# Computed effects of sequence edits on a nanobody interface

The target was a pentapeptide repeat-containing protein from an unclassified *Synechococcus*.

Target sequence: ARLIGADLSRANLSQANLSGADLSEAKLSEANLSQANLSEADLSGANLSKANLSGANLSGADLSRADLRGANLRGAKLGGTNLKGANLWGAKLSPGWDQFADLKGAILPDGAIHP

Starting nanobody, numbered sequentially along the chain: QVQLVESGGGLVQAGGSLRLSCAASGRTFSRYAMAWFRQAPGKEREFVAAVNINDSTEYADSVKGRFTISRDNAKNTVFLQMNSLKPEDTAVYYCAAGFVNYDLTSEEEYSYWGQGTQVTVSS

In silico complex, binder last:
């Protein structure tokens, strides 16, 4: 689906199937995307600050330059996810989250290297 | 979507070498983990080698020290250099690609597969 720049702030999109969707530059602050299928979606430049992405499938998604400050990413699948330049300050993540994603230039949740 | 095409298989004597290539189509090749699996007649398909998006690698114990996986992201190609080949390496070799979340060695992590290339190692 094509949703470029869409304003979906605070929308309830839990469990939605958005695989392959074009959500570049979408406004998704505080949206509920828990358990959504966002595999291979384009979320480049999106505002996902404080969004609930717990358990979401973000495999292969483009989150480059996305604002993820304070987002809940616990349990999210991040294999092959492009997080280049993303802002993850204050994001909540499961251990091992960074093993399979591309993080060049990203602001990490607390600046610490996850063991 | 990605399509994978293997080449480089053939007949080789024990102790010899082969280099397999797998050409991938697609703009996002650098975001896939890439792997080789093989299947001998009458056996289940088994993991051989993988290279992750950060270039870390995994190898099956049976091939460590003899096989080397590498990738060239500019050419969308993954390679398997197979040295010191044994008759036990005889199999169809499959290239696979996927967004690996848990285990590079598990075939369930890989969504895209080539048609395979036969490697036969004679004694």
């Amino acid at each position: 689906a094509r949703l470029i720049g869409a304003d979906l702030s605070r929308a309830n999109l839990s469990q939605a199937n958005l695989s392959g969707a074009d959500l570049s530059e979408a406004k998704l602050s505080e949206a509920n995307l828990s358990q959504a299928n966002l595999s291979e979606a384009d979320l480049s430049g999106a505002n996902l600050s404080k969004a609930n992405l717990s358990g979401a499938n973000l495999s292969g998604a483009d989150l480059s330059r996305a604002d993820l400050r304070g987002a809940n990413l616990r349990g999210a699948k991040l294999g092959g996810t492009n997080l280049k330049g993303a802002n993850l300050w204050g994001a909540k993540l499961s251990p091992g989250w960074d093993q399979f994603a591309d993080l060049k230039g990203a602001i990490l949740p607390d600046g610490a290297i996850h063991p | 979507q990605v399509q994978l095409v293997e080449s480089g298989g053939g007949l080789v004597q024990a102790g010899g070498s082969l280099r397999l290539s797998c050409a991938a189509s697609g703009r996002t090749f650098s975001r896939y983990a890439m792997a080789w699996f093989r299947q001998a007649p009458g056996k289940e398909r088994e993991f051989v080698a993988a290279v992750n998006i950060n270039d870390s690698t995994e190898y099956a114990d049976s091939v460590k020290g003899r096989f080397t996986i590498s990738r060239d992201n500019a050419k969308n190609t993954v390679f398997l250099q197979m040295n010191s080949l044994k008759p036990e390496d005889t199999a169809v070799y499959y290239c696979a690609a996927g967004f690996v979340n848990y285990d590079l060695t598990s075939e369930e992590e890989y969504s895209y597969w080539g048609q395979g290339t036969q490697v036969t190692v004679s004694s």

No complex was measured: the structures were modelled, and every verdict on binding was likewise computed, from how a structure prediction model rated the interface.

## 1. F99Y/N101Q

The first mutant carried a pair of edits in CDR3, F99Y/N101Q. The modelled interface improved, and the pair entered the template. F99 had lain against the target's E40, S59, G60 and G79. Y99 kept that packing and added an H-bond to E40. Q101 reproduced the contacts of N101: H-bonds to S59 and to the backbone of L78 and G79, with packing on K77. The tyrosine hydroxyl, a polar group beside an acidic residue, may have helped, but the edits were not separated.

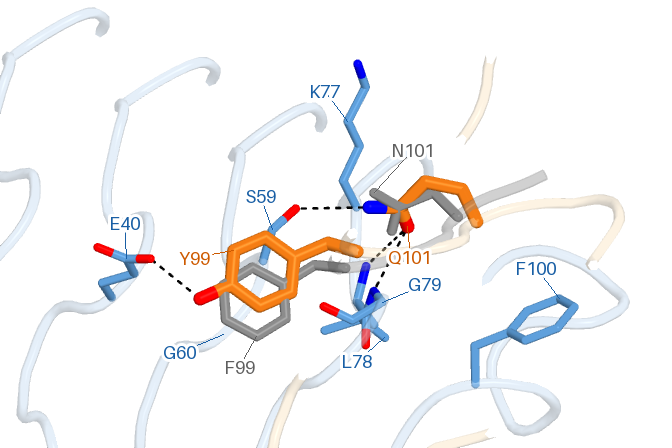
Close-up of F99Y/N101Q with target residues E40, S59, G60, K77, L78, G79 and F100; old side chains are gray, new ones orange and target residues blue. Here and below, any dashes link polar atoms that lie close in one sampled model; the description keeps to bonds found in a majority of the models.

## 2. R31Q

The next edit, R31Q, replaced a charged CDR1 side chain with a neutral amide. By the model, the mutant was more likely to bind, and Q31 was carried forward. R31 had paired its charge with the target's D62, while packing on G60 and H-bonding to its backbone. Q31 gave up the salt bridge but H-bonded to the backbone of G60, A61 and G80. Elsewhere, N52 lost its packing on the target's F100, and Y99 its packing on G79. The broader set of backbone H-bonds probably outweighed these losses.

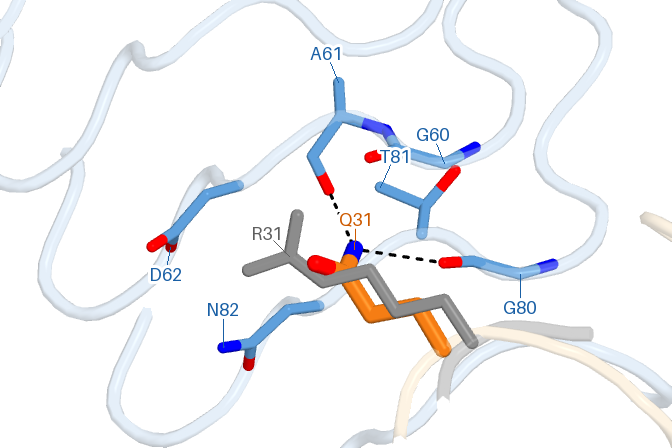
Close-up of R31Q with target residues G60, A61, D62, G80, T81 and N82.

## 3. R27G/N52R

This mutant joined an edit in CDR1 to one in CDR2, R27G/N52R. The modelled interface deteriorated sharply, so the template stayed unchanged. R27 had packed on the target's E40 and formed a salt bridge with it; G27, having no side chain, made no steady contact. At the other site, N52 had H-bonded to the backbone of the target's Q99, whereas R52 packed on F100. Y99 regained packing on G79, without rescuing the prediction. Loss of the charge pair with E40 may have contributed, but the share of each edit remained unknown.

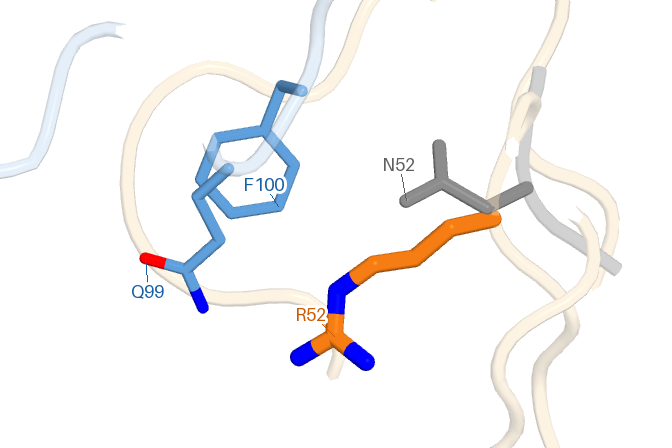
Close-up of N52R with target residues Q99 and F100.

## 4. Q31T

Q31T tested a shorter polar side chain at the CDR1 position changed earlier. The mutant was less likely to bind, by the model, and Q31 was retained. In the template, Q31 H-bonded to the backbone of the target's G60, A61 and G80. T31 lost all of those H-bonds and only grazed G80, although Y99 again packed on G79. Threonine is polar too, so its shorter reach was the likelier problem.

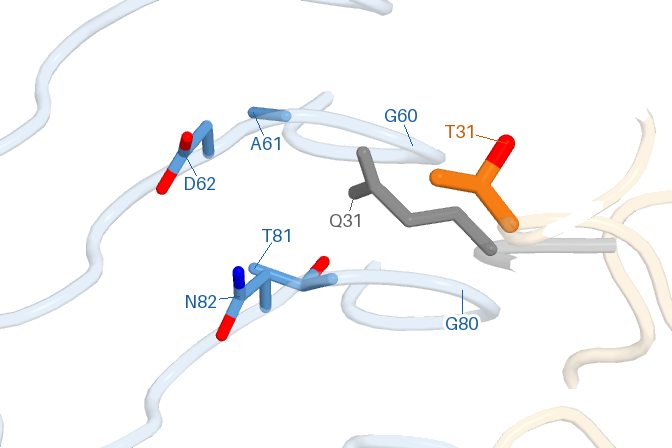
Close-up of Q31T with target residues G60, A61, D62, G80, T81 and N82.

## 5. Q31L/Y102E

Here a greasy side chain in CDR1 was combined with an acidic one in CDR3, as Q31L/Y102E. The modelled interface deteriorated, and neither edit was kept. L31 packed on the target's N82 but could not replace the backbone H-bonds that Q31 had made to G60, A61 and G80. Position 102 had only a faint contact with the target's F100 before and after the edit. I53 and L104 gained packing on F100. The missing H-bonds offered a plausible reason for the decline, though the paired edits left it unproven.

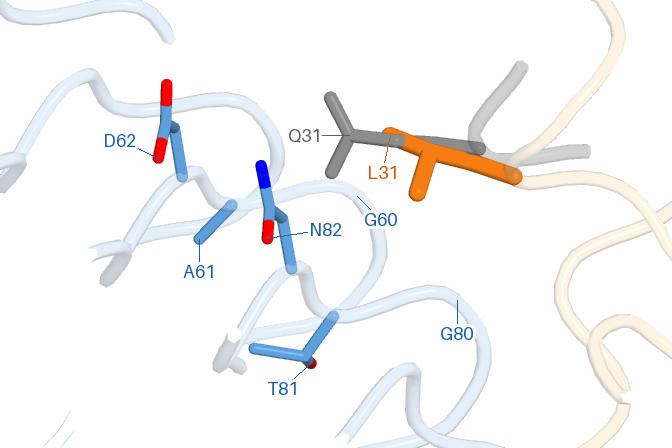
Close-up of Q31L with target residues G60, A61, D62, G80, T81 and N82.

## 6. Y99W

Y99W enlarged the aromatic side chain in CDR3. Binding was predicted to be weaker than with the template, which therefore kept Y99. The tyrosine had packed on the target's E40, S59 and G60 while H-bonding to E40. W99 held that packing and extended it to S39, but the H-bond to E40 was gone. More aromatic surface apparently did not make up for the lost polar contact.

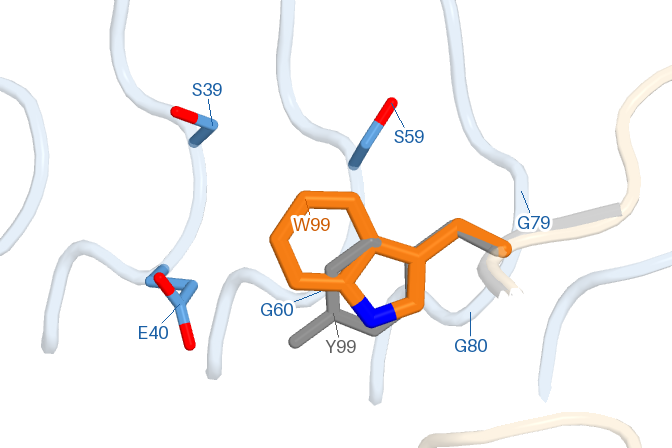
Close-up of Y99W with target residues S39, E40, S59, G60, G79 and G80.

## 7. V100F

The neighboring CDR3 position received a much larger side chain through V100F. The model rated this mutant far less likely to bind, and V100 stayed in the template. V100 had packed on the target's F100. For the mutant, the model did not settle on a reliable placement, so no new contacts could be read. A stacked pair of aromatic rings might have seemed attractive, but the added bulk may not have fitted; that remained a guess.

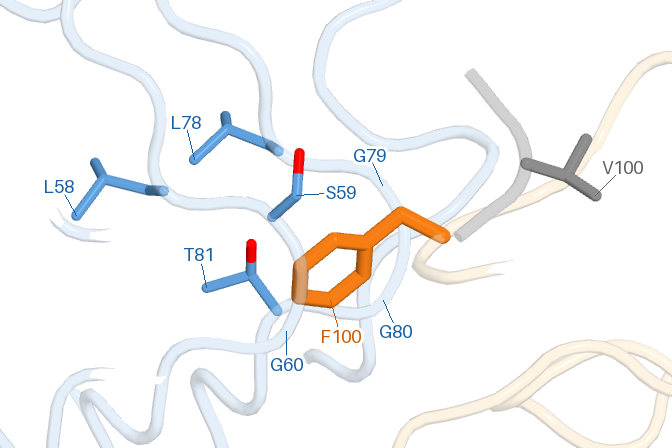
Close-up of V100F, laid onto the earlier design's pose, with target residues L58, S59, G60, L78, G79, G80 and T81.

## 8. T28K

T28K placed a long, positively charged side chain in CDR1. The modelled interface improved, and K28 joined the template. T28 had made no steady contact with the target. K28 packed on the target's E40 and H-bonded to the backbone of G60. A positive charge near acidic E40 was chemically reasonable, and the lysine's length probably let it engage a surface that threonine had left unused.

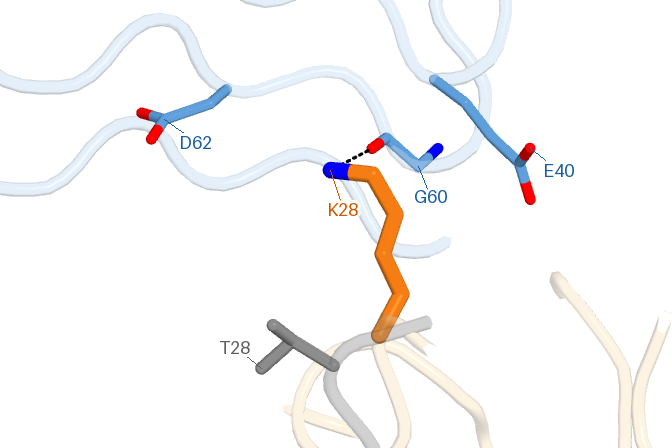
Close-up of T28K with target residues E40, G60 and D62.

## 9. Q31R/I53H

This mutant brought arginine back to CDR1 and put histidine in CDR2, as Q31R/I53H. It was less likely to bind, by the model, and both edits were dropped. R31 formed a salt bridge with the target's D102 but kept only the G80 backbone H-bond of those made by Q31. H53 held its packing on G80 and H-bonded to D102, replacing I53's packing on A101 and D102. Y32 gained an H-bond to E40, while K28 lost its contacts with E40 and G60, and N52 its H-bond to the backbone of Q99. The new polar contacts with D102 probably cost too much elsewhere, though the edits could not be judged apart.

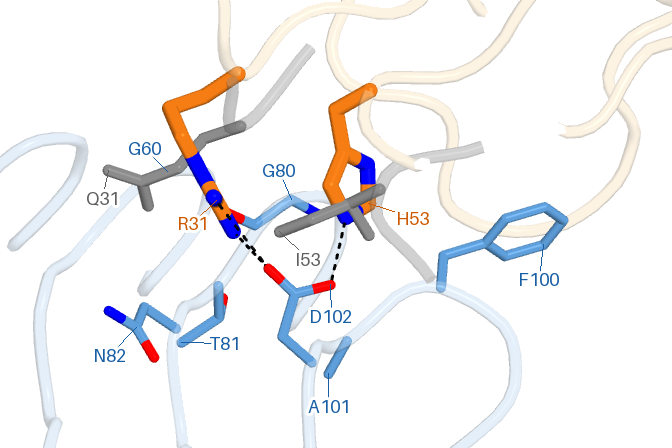
Close-up of Q31R/I53H with target residues G60, G80, T81, N82, F100, A101 and D102.

## 10. I53R

I53R tested a long, charged side chain alone at the CDR2 position. The modelled interface deteriorated severely, leaving I53 in place. I53 had packed on the target's G80, A101 and D102. The mutant gave no dependable pose, so the fate of those contacts was unknown. Even with acidic D102 nearby, replacing a hydrophobic side chain with a charged one was probably unfavorable here.

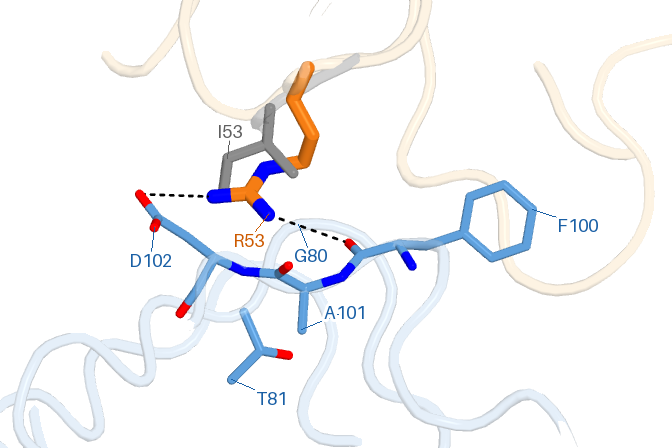
Close-up of I53R with target residues G80, T81, F100, A101 and D102.

## 11. I53L/Y102K

A conservative change in CDR2 was paired with a charged residue in CDR3, as I53L/Y102K. The mutant was more likely to bind, by the model, and both edits were carried forward. L53 retained the packing of I53 on the target's G80, A101 and D102, and K102 touched F100 as faintly as Y102 had. The clearer shifts were in neighboring residues: Y32 H-bonded to E40 and N54 to the backbone of A101, while N52 lost its H-bond to the backbone of Q99. Those gains may explain the improvement, but not which edit produced it.

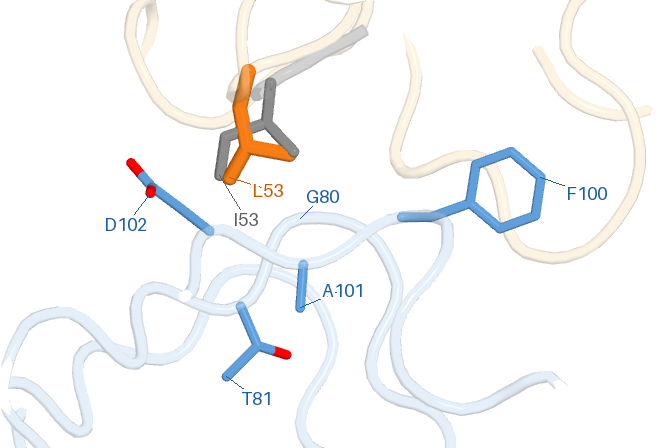
Close-up of I53L with target residues G80, T81, F100, A101 and D102.

## 12. K28I/Q31P

Two polar CDR1 residues were replaced together in K28I/Q31P. The model judged binding much less likely, and the template kept K28 and Q31. K28 had packed on the target's E40 and H-bonded to the backbone of G60; Q31 had H-bonded to the backbone of G60, A61 and G80. The mutant's pose was too uncertain to show what replaced these contacts. Neither new side chain can form H-bonds, a likely handicap here, but the effects of the edits remained entangled.

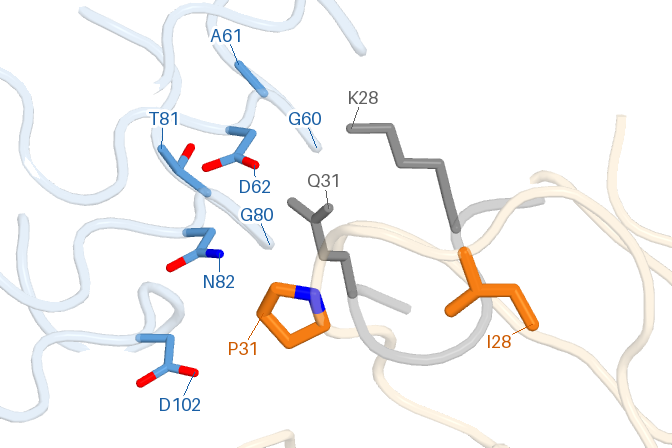
Close-up of K28I/Q31P with target residues G60, A61, D62, G80, T81, N82 and D102.

## 13. R27H

R27H changed another basic residue in CDR1. The modelled interface was essentially unchanged, and R27 remained in the template. In this version of the design, R27 no longer held a steady contact with the target, and H27 made none either. With nothing evident to lose or gain at the interface, a neutral result was unsurprising.

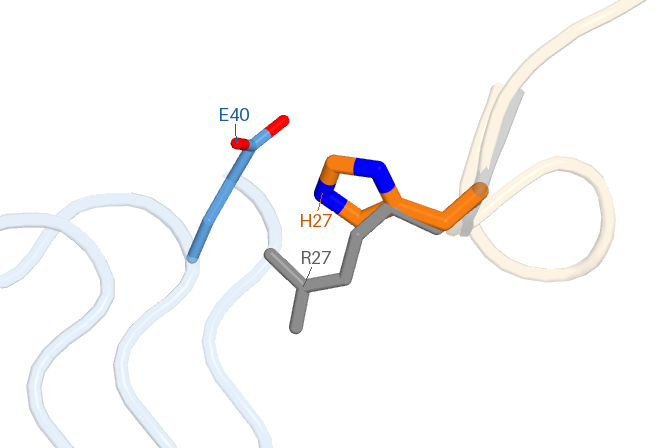
Close-up of R27H with target residue E40.

## 14. Q101M/D103G

The next mutant altered CDR3 twice, through Q101M/D103G. Its modelled interface deteriorated greatly, and neither edit was accepted. Q101 had H-bonded to the target's S59 and to the backbone of L78 and G79, besides packing on K77. M101 packed on K77 and G79 but formed none of the H-bonds. Position 103 only brushed F100 in either form, and N54 lost its H-bond to the backbone of A101. Losing the amide was a plausible main cause, although D103G could not be excluded.

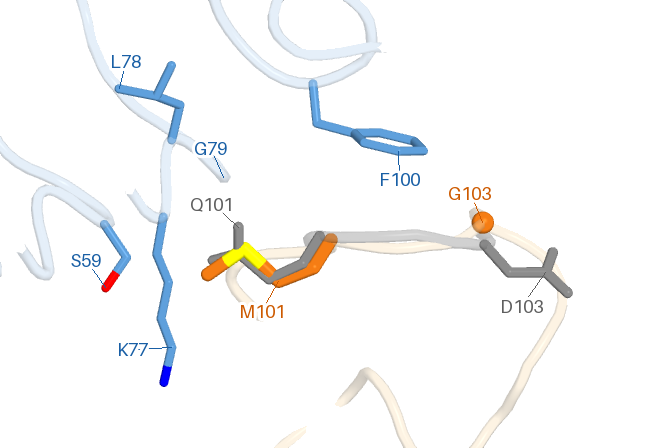
Close-up of Q101M/D103G with target residues S59, K77, L78, G79 and F100.

## 15. N52K

N52K introduced a longer, charged side chain in CDR2. The mutant was less likely to bind, by the model, so N52 was kept. N52 had made only slight contact with the target's Q99 and F100. K52 appeared better engaged, packing on F100 and H-bonding to the backbone of Q99. However, Y32 lost its H-bond to E40 and N54 its H-bond to the backbone of A101. The local gain perhaps came at the expense of those neighbors.

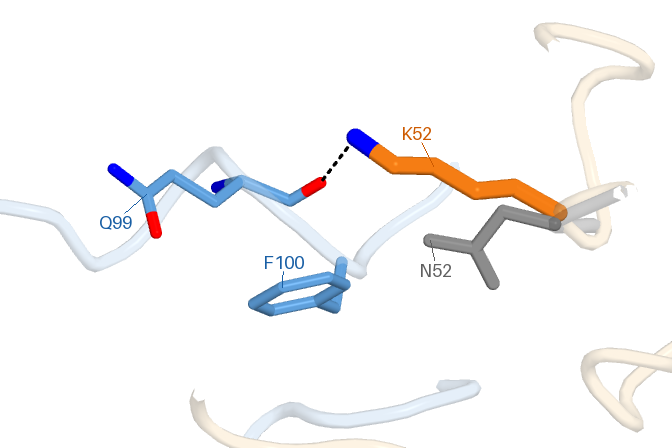
Close-up of N52K with target residues Q99 and F100.

## 16. L53R

L53R put arginine at position 53 again, now in place of leucine. The modelled interface deteriorated drastically, and L53 was retained. L53 had packed on the target's G80, A101 and D102; R53 packed only on G80 and H-bonded to the backbone of T81. K28 gained an H-bond to the backbone of E40, and Y99 packing on G79, but Q31 and N54 lost H-bonds to the backbone of A101 and, for Q31, A61. The charged side chain probably served this hydrophobic contact poorly.

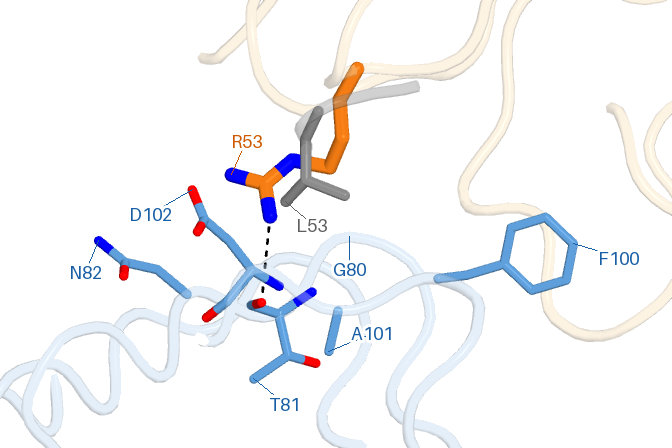
Close-up of L53R with target residues G80, T81, N82, F100, A101 and D102.

## Final design and what the target favored

The overall best was the template left by I53L/Y102K, predicted to bind far better than the starting nanobody. It combined T28K, R31Q, I53L, F99Y, N101Q and Y102K.

Final nanobody sequence: QVQLVESGGGLVQAGGSLRLSCAASGRKFSQYAMAWFRQAPGKEREFVAAVNLNDSTEYADSVKGRFTISRDNAKNTVFLQMNSLKPEDTAVYYCAAGYVQKDLTSEEEYSYWGQGTQVTVSS

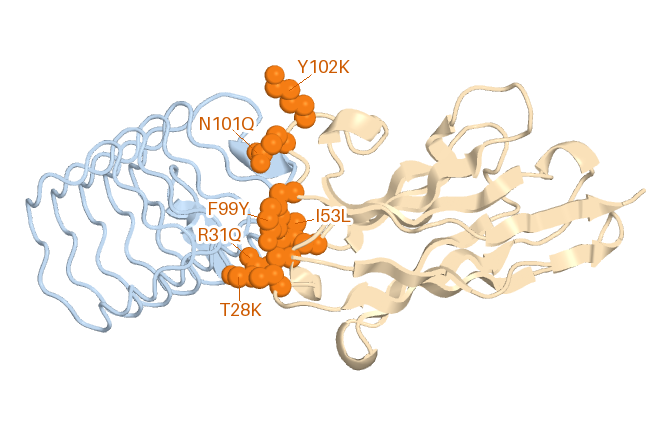
The whole final complex, with the target pale blue, the binder pale orange and the side chains that differ from the start shown as orange spheres.

The predictions favored a binder that met the target's exposed loop backbone with neutral, H-bonding side chains. At position 31, glutamine outperformed arginine and threonine in single edits; leucine, proline and a return to arginine also fared worse, but alongside other changes. At 101, an amide suited S59 and the backbone of L78 and G79. Methionine there coincided with a large loss, shared with D103G.

Near E40, lysine at 28 and tyrosine at 99 were favored. Tryptophan at 99 packed well but lost the H-bond, and was predicted to be worse. Position 53 called for a compact hydrophobic side chain against G80, A101 and D102. Arginine failed there in isoleucine and leucine backgrounds alike, while the advantage of leucine over isoleucine was not isolated from Y102K. Valine at 100 was preferred to phenylalanine against the target's F100.

Asparagine at 52 was worth keeping, since lysine was worse despite making more local contact. Position 27 tolerated histidine in the later template, and the role of 102 remained unresolved. Overall, the predictions advised against extra bulk at 99 and 100, charge at 53, and trading the H-bonds of 31 or 101 for greasy packing.